Target, a nucleotidyltransferase domain-containing protein from Eubacteriales: MNVNSFNKEIDYIKKQLIEKFNPKEIILFGSVAKGIFREDSDIDLCIIKDTMNKRELLTNIYVNIESNIPFDLVLYTNEEWNNCINDKSSFAYSIINTGVKIYG

Starting nanobody: EVQLVESGGGLVQAGGSLRLSCAASGFTSGTRNMGWYRQAPGKQRVVVASIFGRGITYYPDSVKGRFTISRDNAKNTVYLQMNSLKPEDTAVYYCAKIKSFRNPENNHWGQGTQVTVSS

Structure prediction before any mutation:
């Protein structure tokens, strides 16, 4: 698996997320966002989108998004995101400071 | 090297229960999308349970309420608890490391374990 294959797959996932779920933001994070590509690497995505039921939304995304490369999701509502990115100990702080915004 | 070894299949009477186990090696299963699929003779392999990286689970209506997927991260093992079994649950059951939920041919698969439910 090479860099072009990962970039192509990230774009494929992004287009599906926008079309099917209309998120506010999508942020790529983890090893792939840092430019570290291994054969067993997953695509790590942070999604900002308001919902009344985070569990139901995550399930629908996992079921309806196609990818040839495994992906993992973190979901924040807008309020959660804004609160968490100001906390240096939070996972959201790490994502916003080390990730790559790919939509929004 | 990714390896998945299923166990716990067998013959059971309708209404009975079985617990399937999937021992994973070559990766940490607790952070990955994992699933159980089944294939009846002459049919396509279909999902019966999935567990996603944040502990979110999915079940099709045909097994919802009867089947439960879980994991034991200390043992790097994924389980399928099957209750209230019916003859139509008869199939080979496969553990998967899910790469594509809708295109299951891209998943890593175990060899499968036979489950036979007698009436």
């Amino acid at each position: 698996m090479n860099v072009n294959s990962f970039n192509k797959e990230i774009d494929y996932i992004k287009k599906q997320l926008i079309e099917k779920f209309n998120p506010k933001e999508i942020i790529l994070f983890g090893s792939v966002a840092k430019g570290i590509f291994r054969e067993d690497s997953d695509i790590d995505l942070c999604i900002i989108k308001d919902t009344m039921n985070k569990r139901e939304l995550l399930t629908n995304i996992y079921v309806n998004i196609e990818s040839n490369i495994p992906f993992d999701l973190v979901l924040y509502t807008n309020e959660e995101w804004n609160n968490c990115i100001n906390d240096k100990s939070s996972f959201a702080y790490s994502i916003i400071n080390t990730g790559v915004k790919i939509y929004g | 090297e990714v390896q998945l070894v299923e166990s716990g299949g067998g013959l059971v009477q309708a209404g009975g229960s079985l617990r399937l186990s999937c021992a994973a090696s070559g990766f940490t299963s607790g952070t990955r999308n994992m699933g159980w699929y089944r294939q009846a003779p002459g049919k396509q392999r279909v999902v019966v349970a999935s567990i996603f990286g944040r502990g979110i689970t999915y079940y099709p209506d045909s097994v919802k309420g009867r089947f439960t997927i879980s994991r034991d991260n200390a043992k790097n093992t994924v389980y399928l608890q099957m209750n209230s079994l019916k003859p139509e649950d008869t199939a080979v059951y496969y553990c998967a490391k899910i790469k594509s939920f809708r295109n299951p041919e891209n998943n890593h698969w175990g060899q499968g374990t036979q489950v036979t439910v007698s009436s």

The target site comprised a helical face (R55, L58, T59, Y62, V63, N64), a loop from I65 to P70 and a strand from F71 to V74, with D40, D42 and F91 nearby. Both chains are numbered sequentially, not by an antibody scheme. All structures and binding outcomes were predicted computationally, and none was measured. Each candidate was built on the best design so far, called the template.

## Candidate 1

I56->L in CDR2 with F101->M in CDR3 raised computed binding sharply and gave the new template. The starting nanobody had no reliable placement, whereas L56 now lay against target R55, L58, T59 and Y62, and M101 against target Y62 and V63. Both nonpolar side chains plausibly suited this helix, but their contributions were not separated.

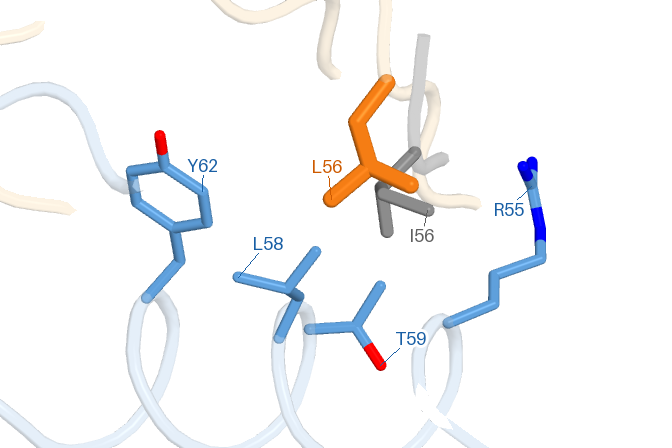
I56->L beside target R55, L58, T59 and Y62, with the old side chain gray, the new one orange and target residues blue. In every panel, a dashed line is a polar contact in that particular model; the discussion ignores those that don't recur across predictions.

## Candidate 2

R54->E with M101->F ranked far lower, and the complex could not be modelled confidently. In the template, binder R54 touched target F29, V74 and F91 and formed a salt bridge with D44. Reversing that charge, returning a rigid ring to position 101, or both could have been responsible.

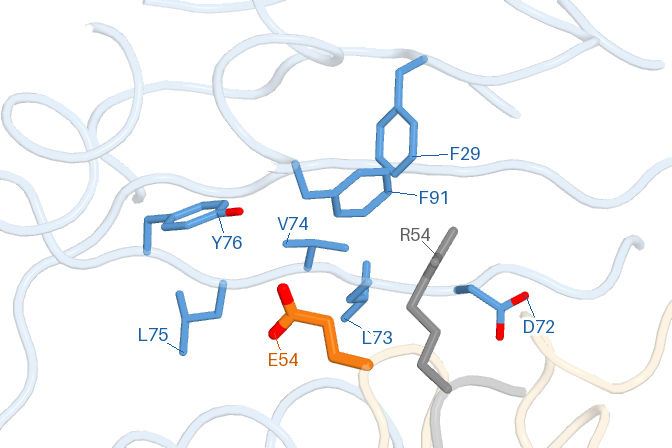
R54->E with target F29, D72, V74 and F91.

## Candidate 3

G53->E, R54->S, L56->I and M101->L gave a much poorer predicted binder, with no dependable pose. The set placed an acid near target D72 and removed the arginine that paired with target D44, a possible charge mismatch. Both helix contacts also changed, leaving the cause unresolved.

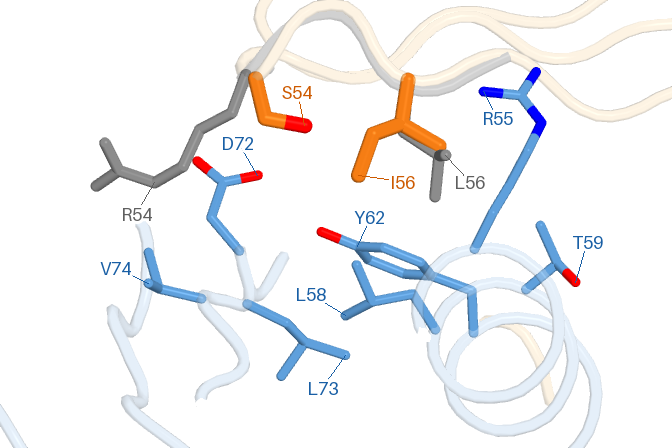
R54->S and L56->I overlaid on the template pose, near target R55, Y62, D72 and V74.

## Candidate 4

R102->P was expected to enhance affinity and was carried forward. Binder R102 had rested on target N64, I65 and E66, close to the positive charge of K20. Proline kept that packing and added target V63, although binder S100 lost a hydrogen bond to the target I65 backbone. Relief of repulsion and a stiffer CDR3 may both have contributed.

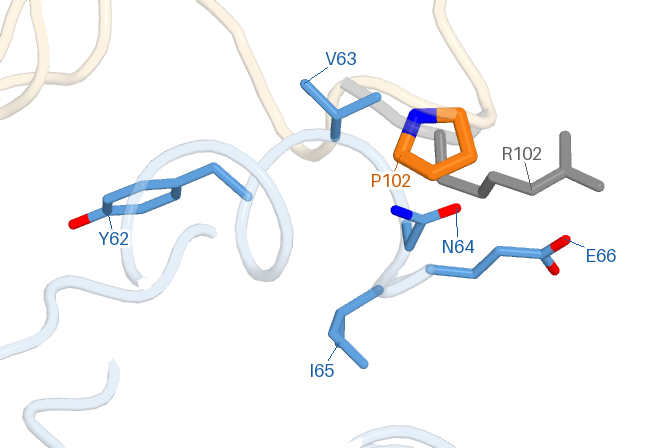
R102->P beside target V63, N64, I65 and E66.

## Candidate 5

N33->H with L56->I left computed binding about the same, so the template was kept. H33 preserved the CDR1 hydrogen bond to the target F71 backbone and also touched Y62. I56 retained leucine's contacts with target R55, L58 and Y62 and reached T59. The added packing brought no evident net benefit.

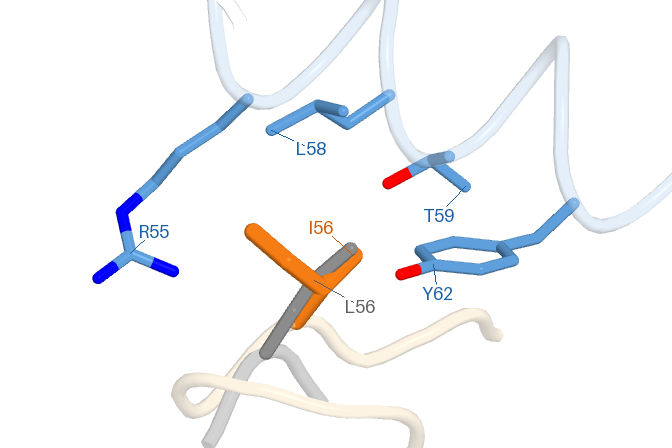
L56->I against target R55, L58, T59 and Y62.

## Candidate 6

R32->L ranked level with the template and was not adopted. Binder R32 had formed salt bridges with target D40 and D42 and bonded to the D40 backbone, while leucine found no stable partner. Binder T28 gained hydrogen bonds to D40, which may have compensated. Binder R54 also lost its bridge to target D44 and came against D72.

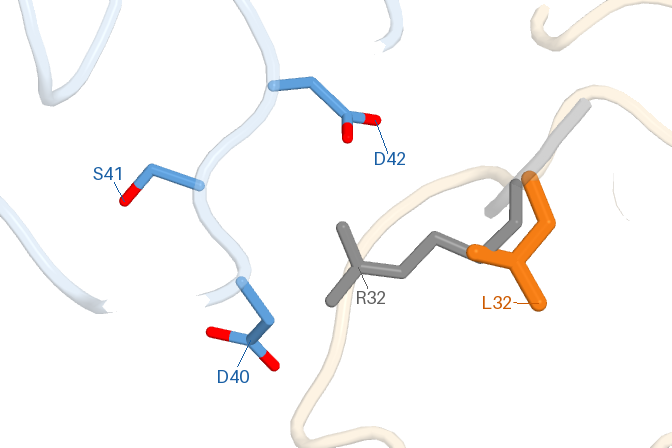
R32->L near target D40, S41 and D42.

## Candidate 7

F52->L, G53->K, L56->Q and K99->G were together expected to reduce affinity greatly. No reliable pose remained. In the template, binder F52 and L56 both met target Y62, the G53 backbone bonded to target D72, and K99 lay on target P70. Poorer nonpolar coverage was a plausible cause, though no single change could be blamed.

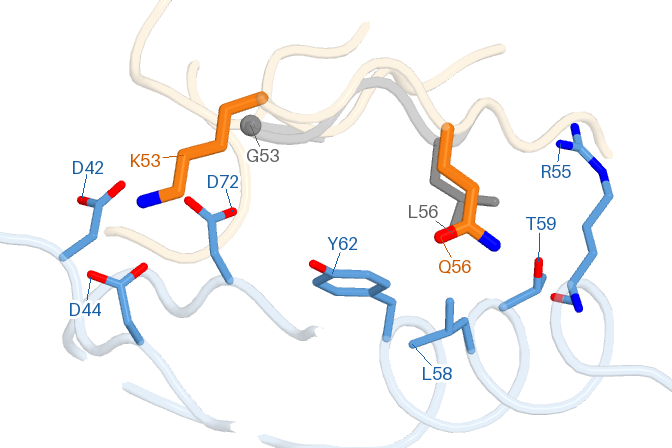
L56->Q and G53->K overlaid on the template pose, with target R55, L58, Y62 and D72.

## Candidate 8

R54->E alone sent computed binding far down. The arginine had packed against target F29 and V74 and paired with D44, while glutamate instead touched and hydrogen-bonded to target Y62. This isolated position 54 and suggested that the acidic surface around target D44 and D72 disfavored another negative charge.

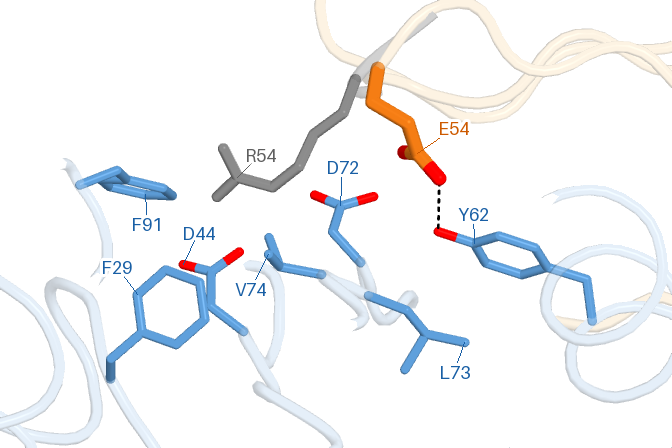
R54->E among target F29, D44, Y62, D72 and V74.

## Candidate 9

L56->N ranked far lower. Leucine's packing against target R55, L58 and Y62 gave way to a hydrogen bond with T59. Neither this bond nor a new salt bridge from binder R54 to target D72 made up the difference, suggesting that this helix face needed a nonpolar partner.

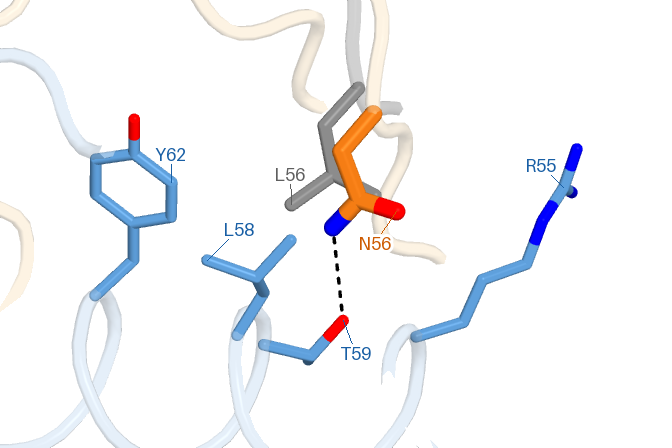
L56->N beside target R55, L58, T59 and Y62.

## Candidate 10

R54->E, S100->H, P102->R and N106->G produced a far poorer predicted binder that could not be placed with confidence. The set repeated the unfavorable charge reversal and undid the proline change. It also replaced S100, which bonded to the target S67 backbone, and N106, which bonded to target N68, at unknown individual cost.

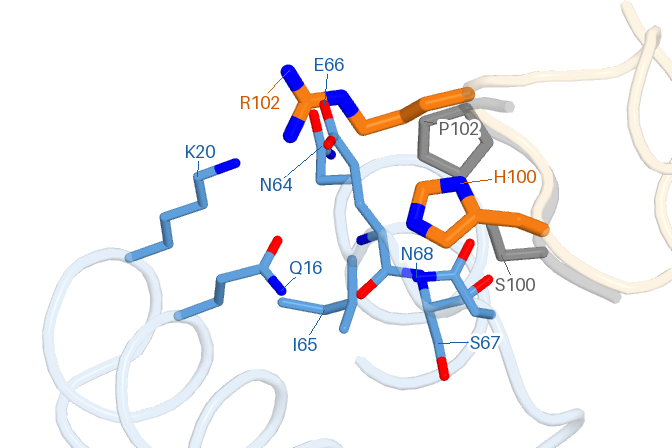
P102->R and S100->H overlaid on the template pose, near target K20, E66, S67 and N68.

## Candidate 11

L56->I, K99->V, M101->V and N103->L ranked higher, and all four entered the template. Where K99 had met only target P70, V99 covered N68, I69 and P70. I56 added target T59, V101 kept target V63 but left Y62, and L103 stayed on target E66.

Elsewhere, the binder G55 backbone replaced binder T57 as a hydrogen-bond partner of target R55, and binder R54 lost its bridge to target D44. A closer nonpolar fit along the target loop may explain the gain, but no change was isolated.

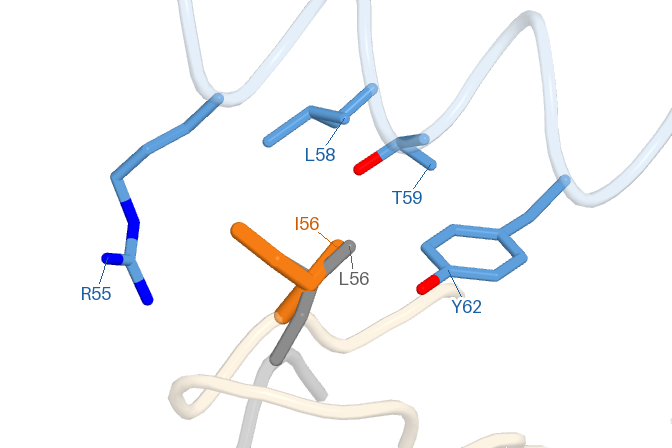
L56->I with target R55, L58, T59 and Y62.

## Candidate 12

V99->L was expected to hurt considerably. Leucine still touched target N68 and P70 but lost I69, and binder I56 lost contact with target T59. Hydrophobicity alone thus seemed insufficient at position 99, where valine's short, beta-branched shape probably fitted the loop better.

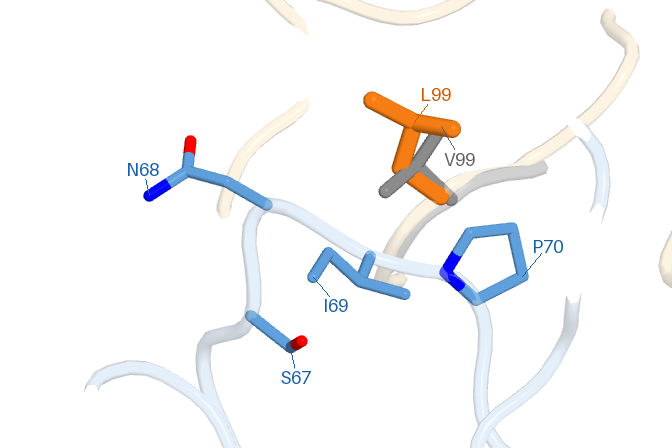
V99->L against target N68, I69 and P70.

## Candidate 13

With S100->N, computed binding went down. Asparagine kept serine's contacts with target E66 and S67 and added a hydrogen bond to the I65 backbone. However, binder P102 came away from target N64 and I65, and binder G55 lost its bond to target R55. The larger side chain may have displaced its neighbors.

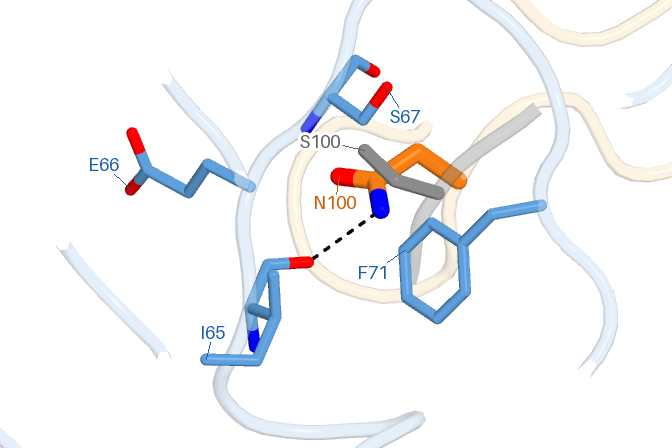
S100->N near target I65, E66, S67 and F71.

## Candidate 14

G55->N was a poorer predicted binder, although its backbone still bonded to target R55. Binder R32 lost its bonds to target D40 and met D72, while binder T28 and N33 gained hydrogen bonds to D40 and D72, respectively. Glycine may have allowed a preferred CDR2 shape, but the local contacts did not explain the decline.

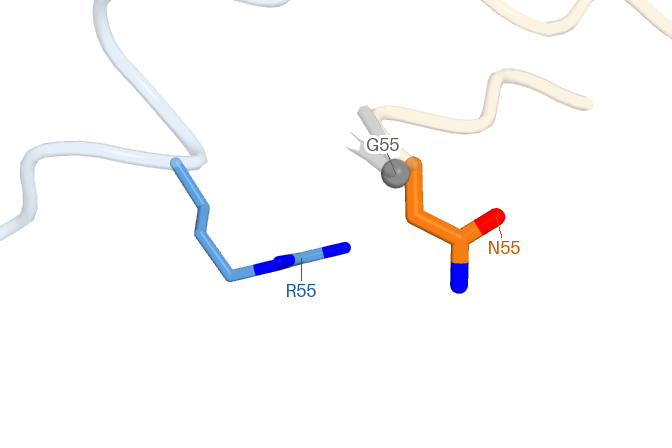
Binder G55->N beside target R55.

## Candidate 15

I56->G, V99->K, P102->K and L103->S ranked far lower, with no trustworthy pose. Glycine removed the side chain covering the target helix, while charged or polar residues replaced nonpolar ones along target V63 to P70. Both parts of the interface probably suffered.

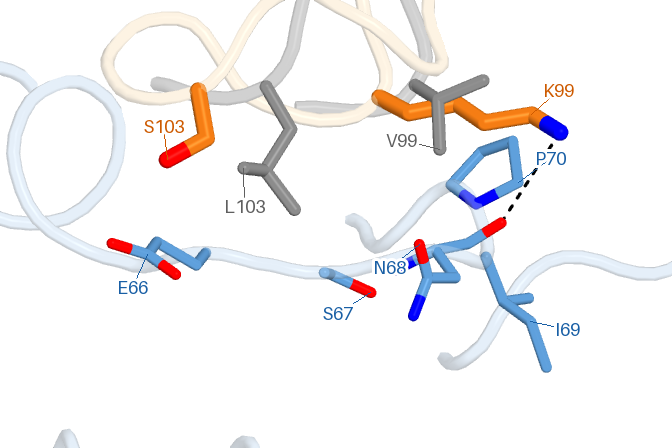
V99->K and L103->S along target E66 to P70.

## Candidate 16

R32->S was expected to reduce affinity. Serine made no lasting contact, giving up the bridges to target D40 and D42. Binder G55 also lost its bond to target R55, while binder N106 gained one to the target S67 backbone. Because leucine had been tolerated on an earlier template, the lost bridges were an incomplete explanation. The absence of new bonds from binder T28 may have mattered.

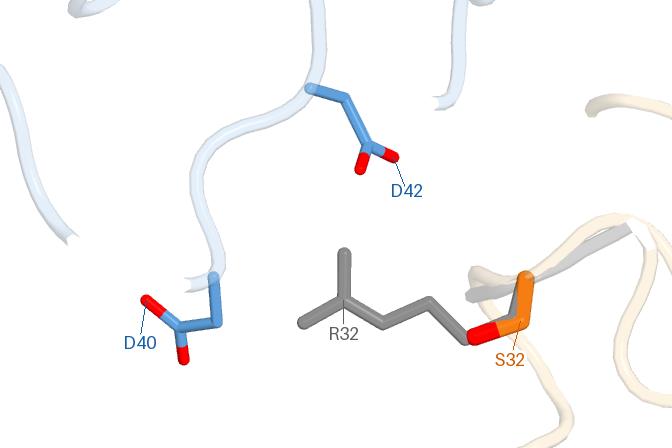
R32->S near target D40 and D42.

## Candidate 17

N33->R, F52->L, G53->Y and L103->V lowered computed binding steeply and left the pose uncertain. Binder N33 had bonded to the target F71 backbone, F52 and L103 had rested on target Y62 and E66, respectively, and G53 had only grazed target Y62 and D72. Bulk at positions 33 and 53 may have crowded the target strand, though neither was tested alone.

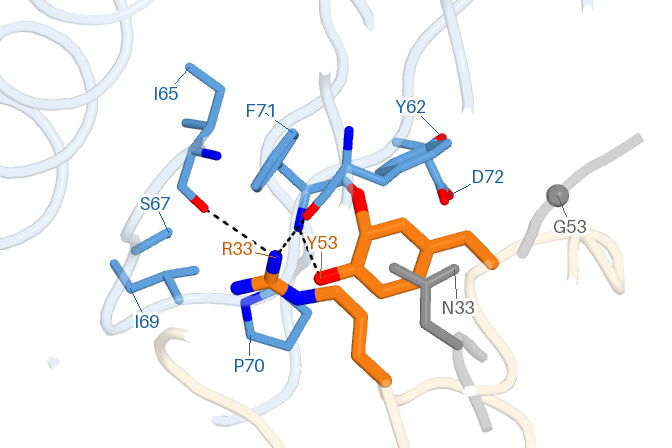
N33->R and G53->Y near target Y62, F71 and D72.

## Final design and target preferences

Candidate 11 was the best overall and ranked far above the start. It differed by K99->V, F101->V, R102->P and N103->L, with position 56 back at isoleucine.

Final sequence: EVQLVESGGGLVQAGGSLRLSCAASGFTSGTRNMGWYRQAPGKQRVVVASIFGRGITYYPDSVKGRFTISRDNAKNTVYLQMNSLKPEDTAVYYCAKIVSVPLPENNHWGQGTQVTVSS

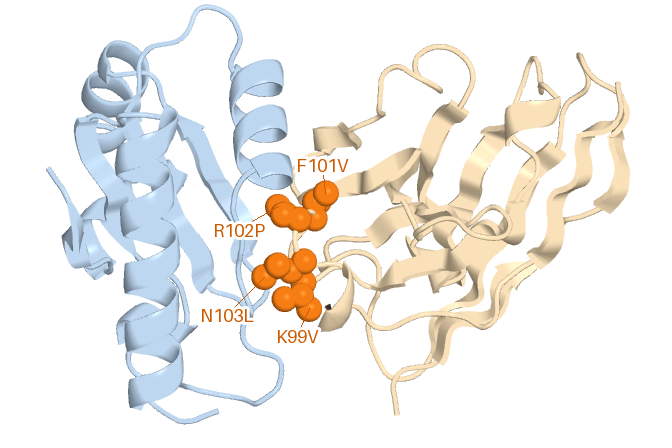
The final complex, with the target pale blue, the binder pale orange and side chains that differ from the start as orange spheres.

The predictions favored nonpolar cover for the target helix, with isoleucine or leucine at binder position 56, accompanied by binder F52 and Y58. Along the helix end and following loop, they favored valine at 99, serine at 100 and proline at 102, with V101 and L103 supported only as part of a group. Arginine at binder position 54 suited the acidic surface at target D44 and D72, pairing with D72 in the final model, and glycine was preferred at 55. Binder R32, N33 and N106 supplied further polar contacts, although R32 could be exchanged for leucine.

The predictions argued against glutamate at binder position 54, asparagine at 55, 56 or 100, leucine at 99 and serine at 32. They also disfavored gaining a hydrogen bond at the expense of close packing on the helix and loop.